Client: The target is a 2OG-Fe(II) oxygenase: MFNWEPGRQGTGYEKLKIWNRWRYFSQFKWDIYLLRYPTGSGIPKHRDPVPKHRHYRLNIYLRNAKAGGVPEHDGAIISNRFFTLFRPDIHEHSVSTVTVGTRYVLSIGLSKLVVE

The starting binder is: QSRRSSDVREFRQFFKQFLRDLSEFPPSLNADAFDALFDSASEEEAEADFEDRVDDFIDSIENGGFDDDTGEVALQIFFFVLGFVRKRLVKKQ

This is the structural model for those sequences.
């Protein structure tokens, strides 16, 4: 059974791990989360660096909050009303506090060890 | 040259590996069904399907959570959502 868990920043958003995999020999890992942002939640501006890894995040906007819950990214590879593809390891990003409704995001992370 | 262009190429390589990993696991993943997710007839038709399937998916989560049976349906919806995203990535080139 899958259960909602608190997000890492402890700001009230929740995550549901759908699936993940780590490929040791190729040093490639990925995860799939469903993210839920109830009223009162958000994420302050932050980055998610991992030493010697390059990290891509694809956030697909399933349902927007009625008010608040606005994502911001310092840089994005592609961003539109349906999704944002970005590098969370090098670019700051945030979600403003949800004031009305609940925001749902399907989030896919791809991470690989890279030689510097 | 353009850092964005280099990042797009690298992301596509990572994403292809991710898709190969997915095809190894779900017994319900069918190559024809998976390819059909990428061959939608129109953008307007794909948007309508996307919204309907997303609503179904969220309703399933809110009403019953995930279990093995719900998980299979959720994976089918998830692959449909990925097909929708792939079409948007291609159109943004």
């Amino acid at each position: 059974m899958f259960n909602w868990e608190p997000g890492r920043q402890g700001t009230g958003y929740e995550k549901l791990k759908i699936w993940n995999r780590w490929r040791y020999f190729s040093q490639f890992k990925w995860d799939i989360y469903l993210l839920r942002y109830p009223t009162g939640s958000g994420i302050p501006k932050h980055r998610d660096p991992v030493p010697k890894h390059r990290h891509y995040r694809l956030n697909i906007y399933l349902r927007n909050a009625k008010a608040g819950g606005v994502p911001e990214h310092d840089g994005a590879i592609i961003s539109n009303r349906f999704f944002t593809l970005f590098r969370p390891d090098i670019h700051e990003h945030s979600v403003s506090t949800v004031t009305v409704g609940t925001r749902y995001v399907l989030s896919i992370g791809l991470s690989k060890l890279v030689v510097e | 040259q353009s850092r964005r262009s280099s990042d797009v190429r690298e992301f596509r390589q990572f994403f292809k590996q991710f898709l190969r990993d997915l095809s190894e696991f779900p017994p319900s993943l069918n190559a024809d069904a998976f390819d059909a997710l990428f061959d939608s007839a129109s953008e307007e038709e794909a948007e309508a399907d996307f919204e309907d399937r997303v609503d179904d998916f969220i309703d399933s989560i809110e009403n019953g959570g995930f279990d093995d049976d719900t998980g299979e349906v959720a994976l089918q919806i998830f692959f449909f959502v990925l097909g929708f995203v792939r079409k948007r990535l291609v159109k943004k080139q």

Consultant: All structures and outcomes here are computed predictions, untested by experiment.

Client: The first mutant changes the binder's Phe11 to Trp, Pro26 to Arg and Val54 to Glu. What happens?

Consultant: Phe11 lies against target Tyr56, Leu85 and Leu110, Val54 meets target Leu62, and Pro26 has no steady partner. Predicted binding is about the same, so the starting design remains our reference. Trp11 and Glu54 keep the old partners, and Arg26 reaches target Trp19.

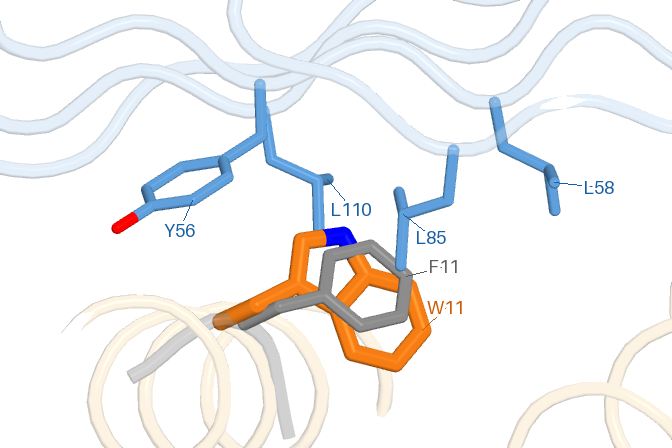
Phe11 to Trp beside target Tyr56, Leu85 and Leu110, with the old side chain gray, the new orange and target residues blue. Throughout, dashed lines are the polar contacts of just the one model drawn; the text follows the consensus of the predictions, so the two can differ.

Client: What about Phe18 to Val with Asp21 to Glu?

Consultant: In helix 1, Phe18 nestles among target Trp30, Ile32, Ile108 and Leu110, while Asp21 forms a salt bridge to target Arg23 and a hydrogen bond to Trp30. This mutant is far less likely to bind, by the model. No reliable placement emerges; lost hydrophobic bulk may contribute, but the changes aren't separated.

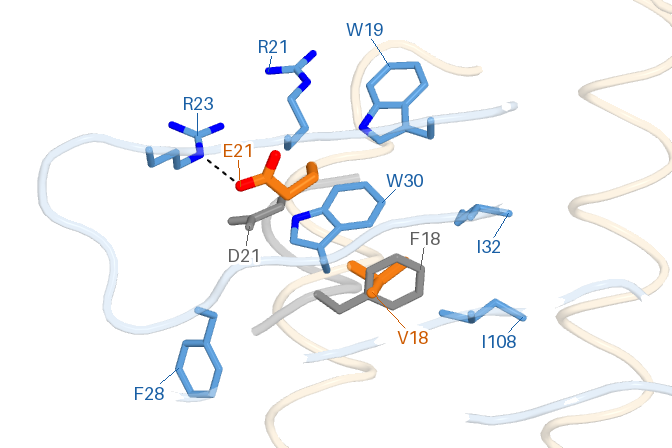
Phe18 to Val and Asp21 to Glu, near target Arg23, Trp30 and Ile32.

Client: Arg4 to Asp, Ile61 to Ala and Leu89 to His?

Consultant: Arg4 hydrogen-bonds to target Ile77's backbone; Ile61 and Leu89 touch target Leu34 and Phe83. Predicted binding hardly moves, and the reference stays. Those contacts go, while Ala61 makes a backbone hydrogen bond to target Trp4, suggesting these positions have some latitude.

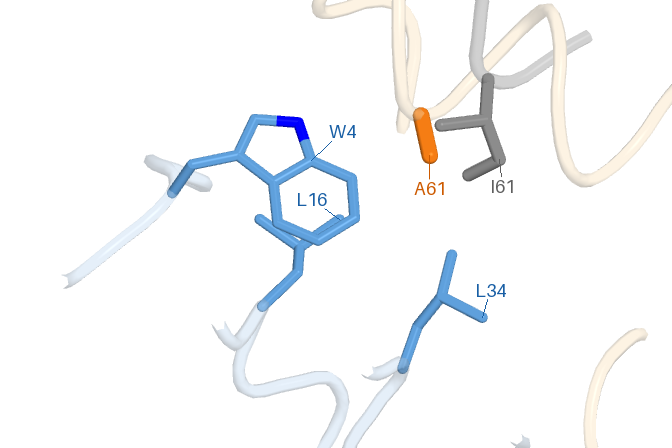
Ile61 to Ala, with target Trp4, Leu16 and Leu34.

Client: Phe14 to Leu and Pro26 to Tyr?

Consultant: Phe14 sits among target Phe28, Tyr56, Leu110 and Lys112; Pro26, in a loop, has no lasting contact. Predicted binding is stronger, and this becomes the reference. Leu14 keeps the same partners, Tyr26 grazes target Trp19, and binder Glu10 gains a salt bridge to target Lys112. The smaller leucine may leave room for that pairing.

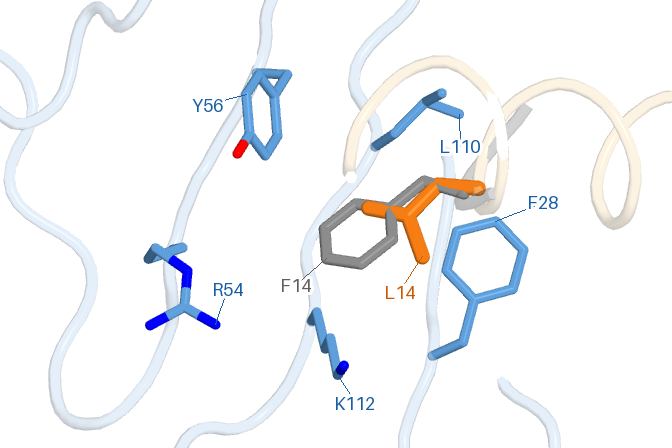
Phe14 to Leu among target Phe28, Tyr56, Leu110 and Lys112.

Client: Leu22 to Asn and Glu47 to Met?

Consultant: Leu22 rests on target Trp30, and Glu47, in helix 3, pairs with target Arg81 and touches Phe82. Predicted binding is much weaker, with no dependable complex. Losing either a hydrophobic contact or a charge pair could be responsible.

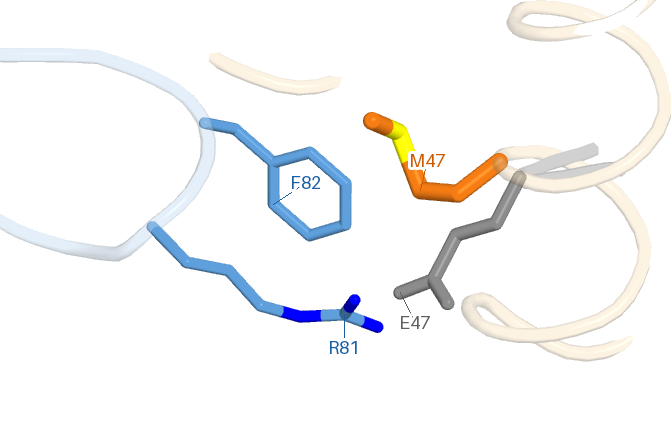
Glu47 to Met, overlaid on the earlier pose near target Arg81 and Phe82.

Client: Ile58 to Val, Phe66 to Ala and Leu75 to His?

Consultant: Ile58 contacts target Leu62, Arg63 and Tyr104; Phe66 covers target Phe2 and Leu16; Leu75 meets target Trp19. By the model, this mutant is more likely to bind, so all three changes carry forward. Val58 retains its partners, while Ala66 and His75 have no steady ones. Binder Asp55 and Glu62 gain polar links to target Arg63, perhaps because helix 3 settles differently, though no single change can be credited.

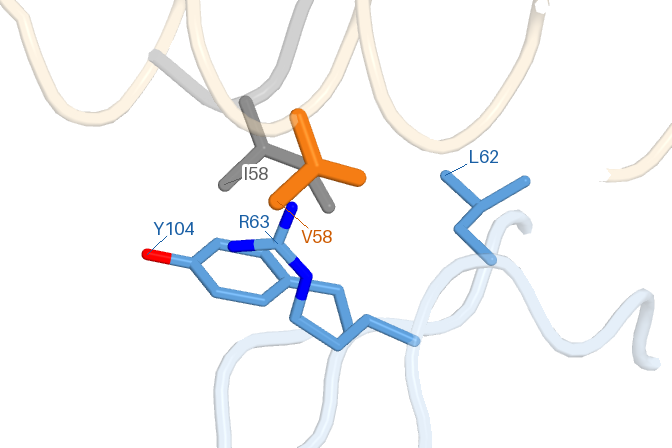
Ile58 to Val beside target Leu62, Arg63 and Tyr104.

Client: Asp21 to Ile, Leu22 to Asn and Leu89 to Pro?

Consultant: Asp21 bonds with target Arg23 and Trp30, Leu22 also touches that tryptophan, and Leu89 meets target Phe83. The model finds binding far less likely and gives no trustworthy arrangement. Asn22 has now appeared in two such mutants, but removing the acid or putting proline into helix 4 could also hurt.

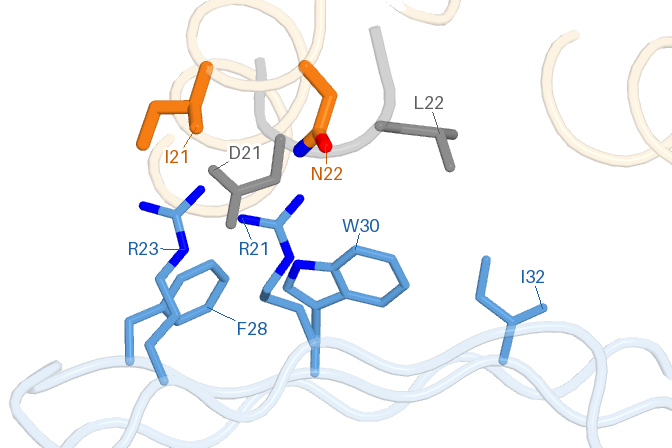
Asp21 to Ile and Leu22 to Asn, overlaid on the earlier pose near target Arg23 and Trp30.

Client: Phe78 to Ile with Val85 to Ala?

Consultant: Both are in helix 4, Phe78 against target Ile32 and Leu106, Val85 against target Leu58, Ile60 and Phe83. Predicted binding weakens. Ile78 keeps its partners and adds target Ile108, but Ala85 reaches only Phe83, probably leaving a hydrophobic hollow underfilled.

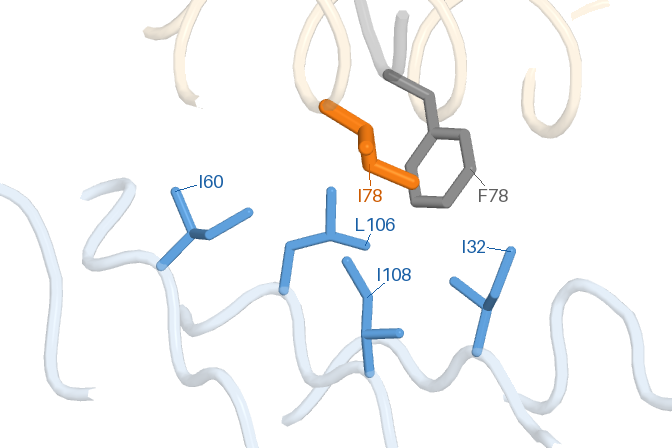
Phe78 to Ile near target Ile32, Leu106 and Ile108, with the old binder overlaid on the new pose.

Client: Arg12 to Lys and Tyr26 to Pro?

Consultant: Arg12 has no regular partner, while Tyr26 now leans on target Trp19. This one is less likely to bind, by the model. Neither new residue holds a contact. Since lysine keeps the charge, losing tyrosine's contact is the likelier cause.

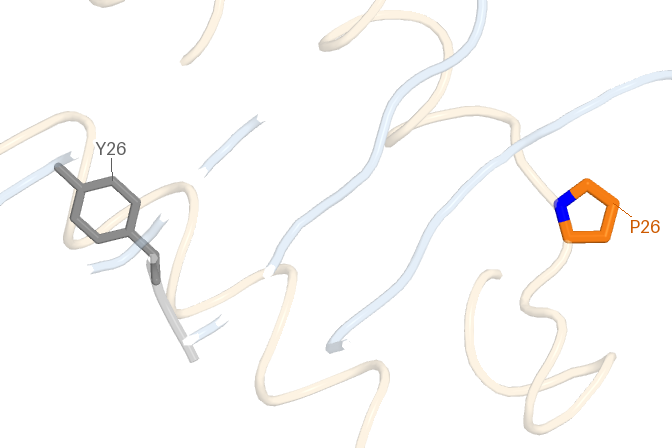
Tyr26 to Pro, with the old binder overlaid on the new pose and no target residue close enough to draw.

Client: Leu14 to Phe, together with Tyr26 to Pro?

Consultant: Leu14 touches target Phe28, Tyr56, Leu110 and Lys112, and Tyr26 touches target Trp19. Predicted binding falls sharply. Pro26 again loses its contact; Phe14 keeps the same neighbors, but binder Glu10 no longer lies against target Lys112. The drop exceeds the previous mutant's, suggesting leucine itself fits better at 14.

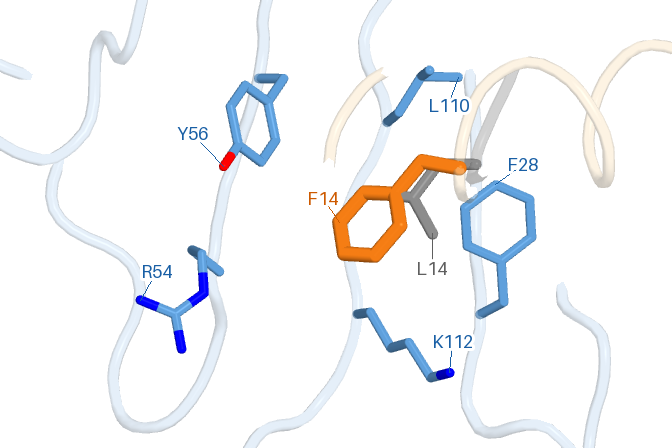
Leu14 to Phe among target Phe28, Tyr56, Leu110 and Lys112.

Client: Phe18 to Leu and Glu62 to Asp?

Consultant: Phe18 spans target Phe28, Trp30, Ile32, Ile108 and Leu110; Glu62 bonds with target Arg63 and Tyr104. The mutant has weaker predicted binding. Asp62 preserves its links, whereas Leu18 retains only Trp30 and Leu110. Reduced coverage of that hydrophobic patch may contribute.

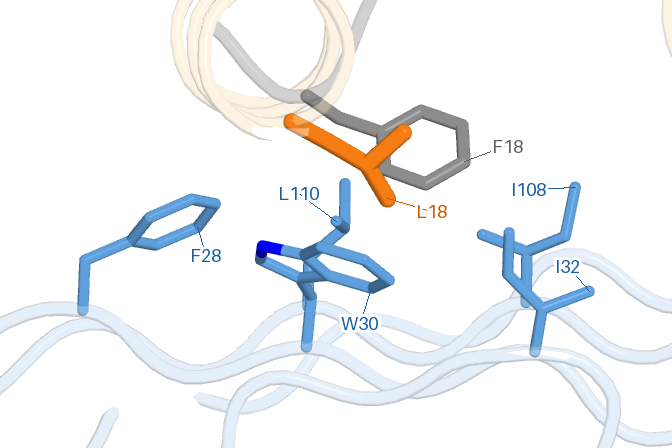
Phe18 to Leu, with target Phe28, Trp30, Ile32, Ile108 and Leu110.

Client: Gly71 to Met and Phe78 to Ile?

Consultant: Gly71, in helix 4, has no steady contact, and Phe78 meets target Ile32 and Leu106. Binding is more likely, by the model, making this the new reference. Met71 reaches target Phe2 and Leu16, which binder Phe66 once covered. Ile78 lies against target Ile18 and Leu106, and binder Leu82 picks up target Ile108. Methionine's flexible, oily chain plausibly fills a vacancy, though its effect isn't isolated.

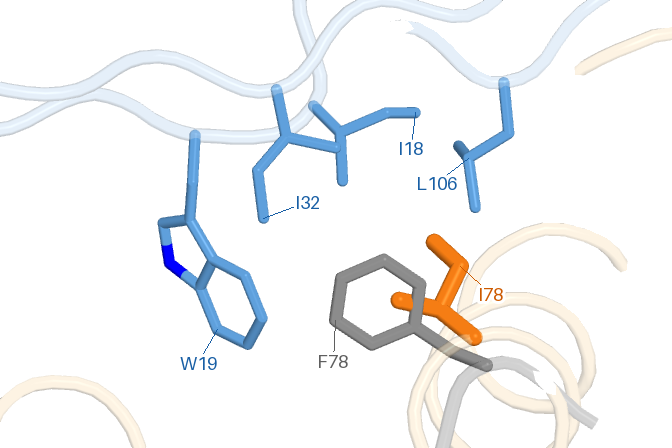
Phe78 to Ile among target Ile18, Trp19, Ile32 and Leu106.

Client: Val8 to Leu, Phe18 to Val and Asp21 to Glu?

Consultant: Val8 touches target Ile77, Phe18 covers its hydrophobic patch, and Asp21 now bonds with target Arg21 and Trp30. Predicted binding is essentially unchanged, so the reference stands. Leu8 adds target Ile78, Glu21 keeps both bonds, and Val18 loses target Ile32 and Ile108. The same changes at 18 and 21 were very costly earlier; Leu8 or the accumulated changes may compensate, so the need for phenylalanine seems to depend on context.

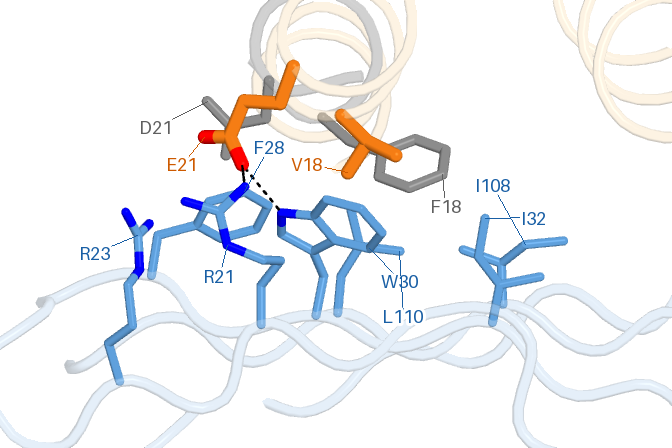
Phe18 to Val and Asp21 to Glu, near target Arg21, Phe28, Trp30 and Leu110.

Client: Phe25 to Glu and Val85 to Ala?

Consultant: Phe25 rests on target Trp19, and Val85 on target Leu58, Ile60 and Phe83. The model rates this less likely to bind. Glu25 still touches the tryptophan, while Ala85 only brushes Ile60. Both mutants containing Ala85 lose ground, consistent with alanine being too small, though the new charge may also matter.

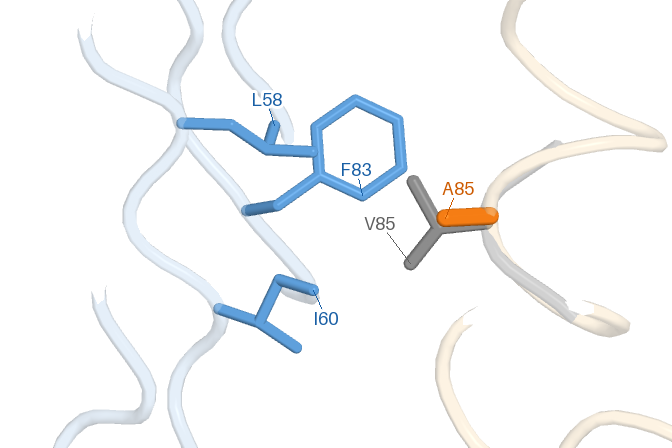
Val85 to Ala beside target Leu58, Ile60 and Phe83.

Client: Gln17 to Arg and Asp21 to Leu?

Consultant: Gln17 lies on target Phe28, and Asp21 bonds with target Arg21 and Trp30. Predicted binding is far weaker, and the binder's position is uncertain. Leucine can make neither bond, and the added positive charge may be repelled by the target's arginine.

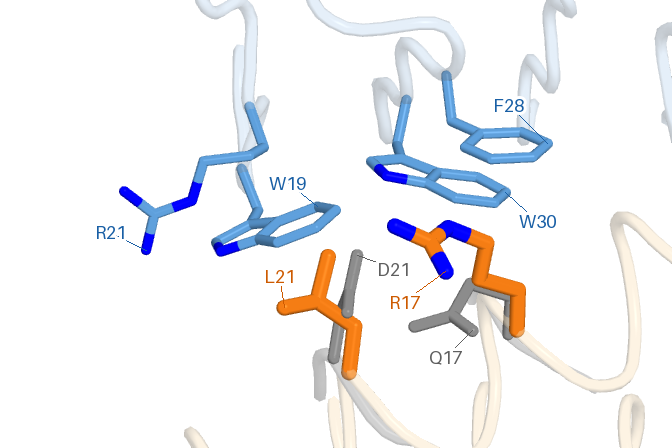
Gln17 to Arg and Asp21 to Leu, near target Arg21, Phe28 and Trp30.

Client: Arg3 to Lys and Phe18 to Asn?

Consultant: Arg3 touches target Ile90, while Phe18 fills the patch around target Trp30 and Leu110. Binding becomes much less likely, by the model, which finds no convincing fit. Lysine is a mild substitution, so the polar asparagine facing hydrophobic side chains is the main suspect.

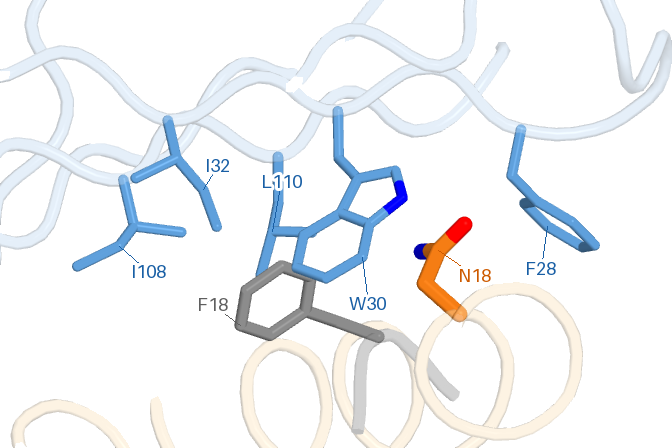
Phe18 to Asn, with target Trp30, Ile32, Ile108 and Leu110.

Client: Val8 to Leu, Val85 to Asp and Leu89 to Thr?

Consultant: Val8 meets target Ile77, Val85 sits among target Leu58, Ile60 and Phe83, and Leu89 shares that phenylalanine. There is a large loss in predicted binding. Leu8 keeps its contact, but Asp85 and Thr89 hold none. Earlier mutants tolerated Leu8 and a polar residue at 89, which points to aspartate's charge being unsuited to this oily site.

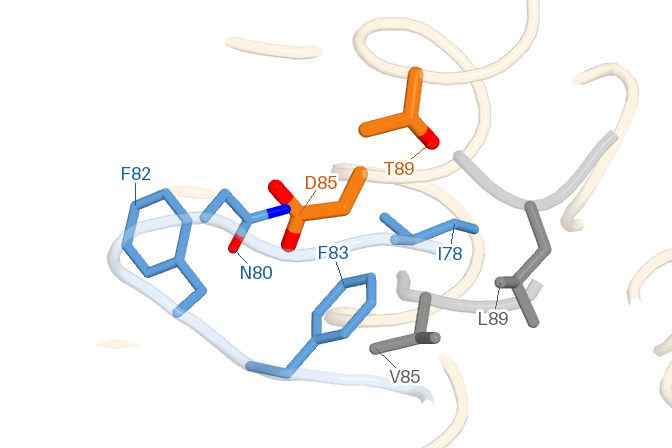
Val85 to Asp and Leu89 to Thr near target Phe82 and Phe83, with the old binder overlaid on the new pose.

Client: Leu22 to His and Ile61 to Tyr?

Consultant: Leu22 contacts target Trp19 and Trp30; Ile61 contacts target Leu34. This mutant is far less likely to bind, by the model, and has no reliable placement. Every polar replacement at 22 has accompanied a steep drop, suggesting the tryptophans prefer a hydrophobic partner, though Tyr61 could also crowd its site.

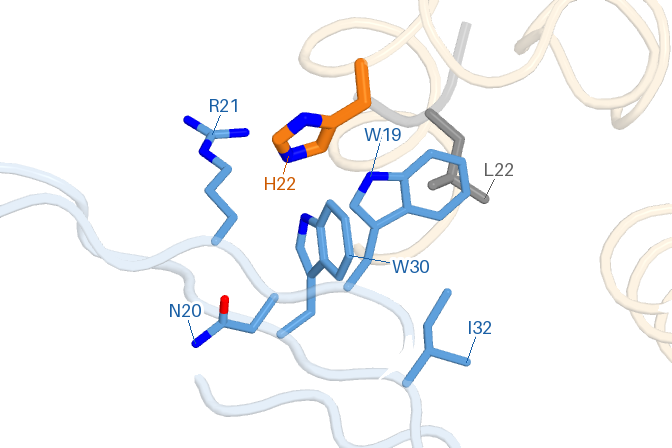
Leu22 to His, overlaid on the earlier pose near target Trp19 and Trp30.

Client: Phe79 to Pro and Arg88 to Leu?

Consultant: Phe79 only skims target Trp19, and Arg88 lies against target Phe83. Predicted binding stays about level, and the reference is kept. Pro79 has no steady partner, while Leu88 touches target Phe82 and Phe83. That gain may be offset by binder Glu10 losing its salt bridge to target Lys112.

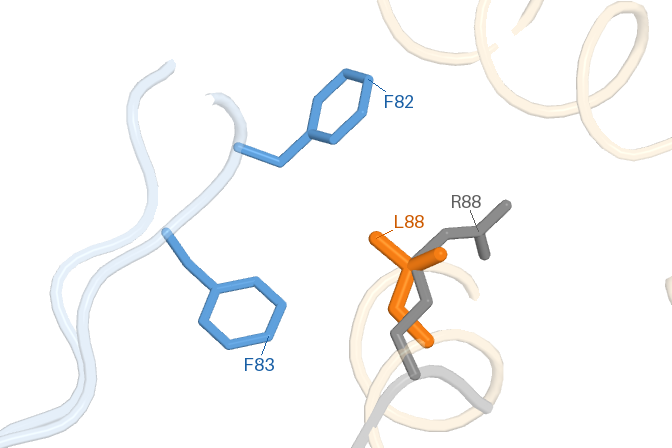
Arg88 to Leu beside target Phe82 and Phe83.

Client: Which design is best overall?

Consultant: The reference carrying Leu14, Tyr26, Val58, Ala66, Met71, His75 and Ile78. Its predicted binding is far stronger than the starting design's, and its interface is modelled with confidence: QSRRSSDVREFRQLFKQFLRDLSEFYPSLNADAFDALFDSASEEEAEADFEDRVDDFVDSIENGGADDDTMEVAHQIIFFVLGFVRKRLVKKQ

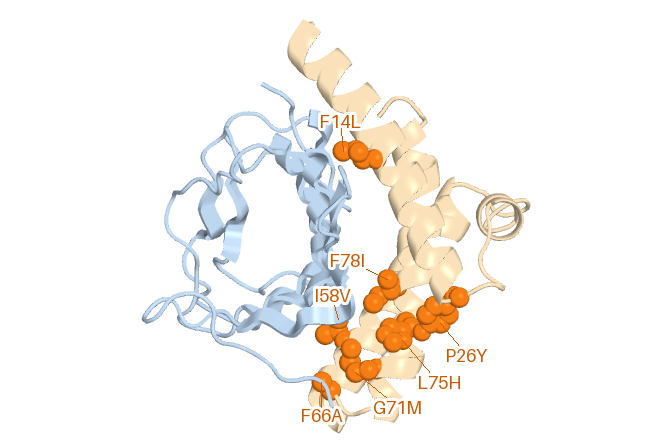
The final complex, target pale blue and binder pale orange, with side chains that differ from the start as orange spheres.

Client: What does this target want from a binder?

Consultant: The predictions favor broad hydrophobic coverage edged with acids. On binder helix 1, that means an aromatic at 11, leucine at 14, a hydrophobe at 18, most dependably phenylalanine, and Leu22 against the target's tryptophans, with Tyr26 just beyond. On helix 4, they favor Met71 with Ile78, and valine's bulk at 85. Binder Glu10, an acid at 21 and the acids of helix 3 complement the target's Arg54, Lys112, Arg21, Arg63 and Arg81.

They disfavor polar residues at 18 and 22, hydrophobes at 21, alanine or aspartate at 85, and restoring Phe14 or Pro26. Because changes always came in groups, each of these preferences remains an inference.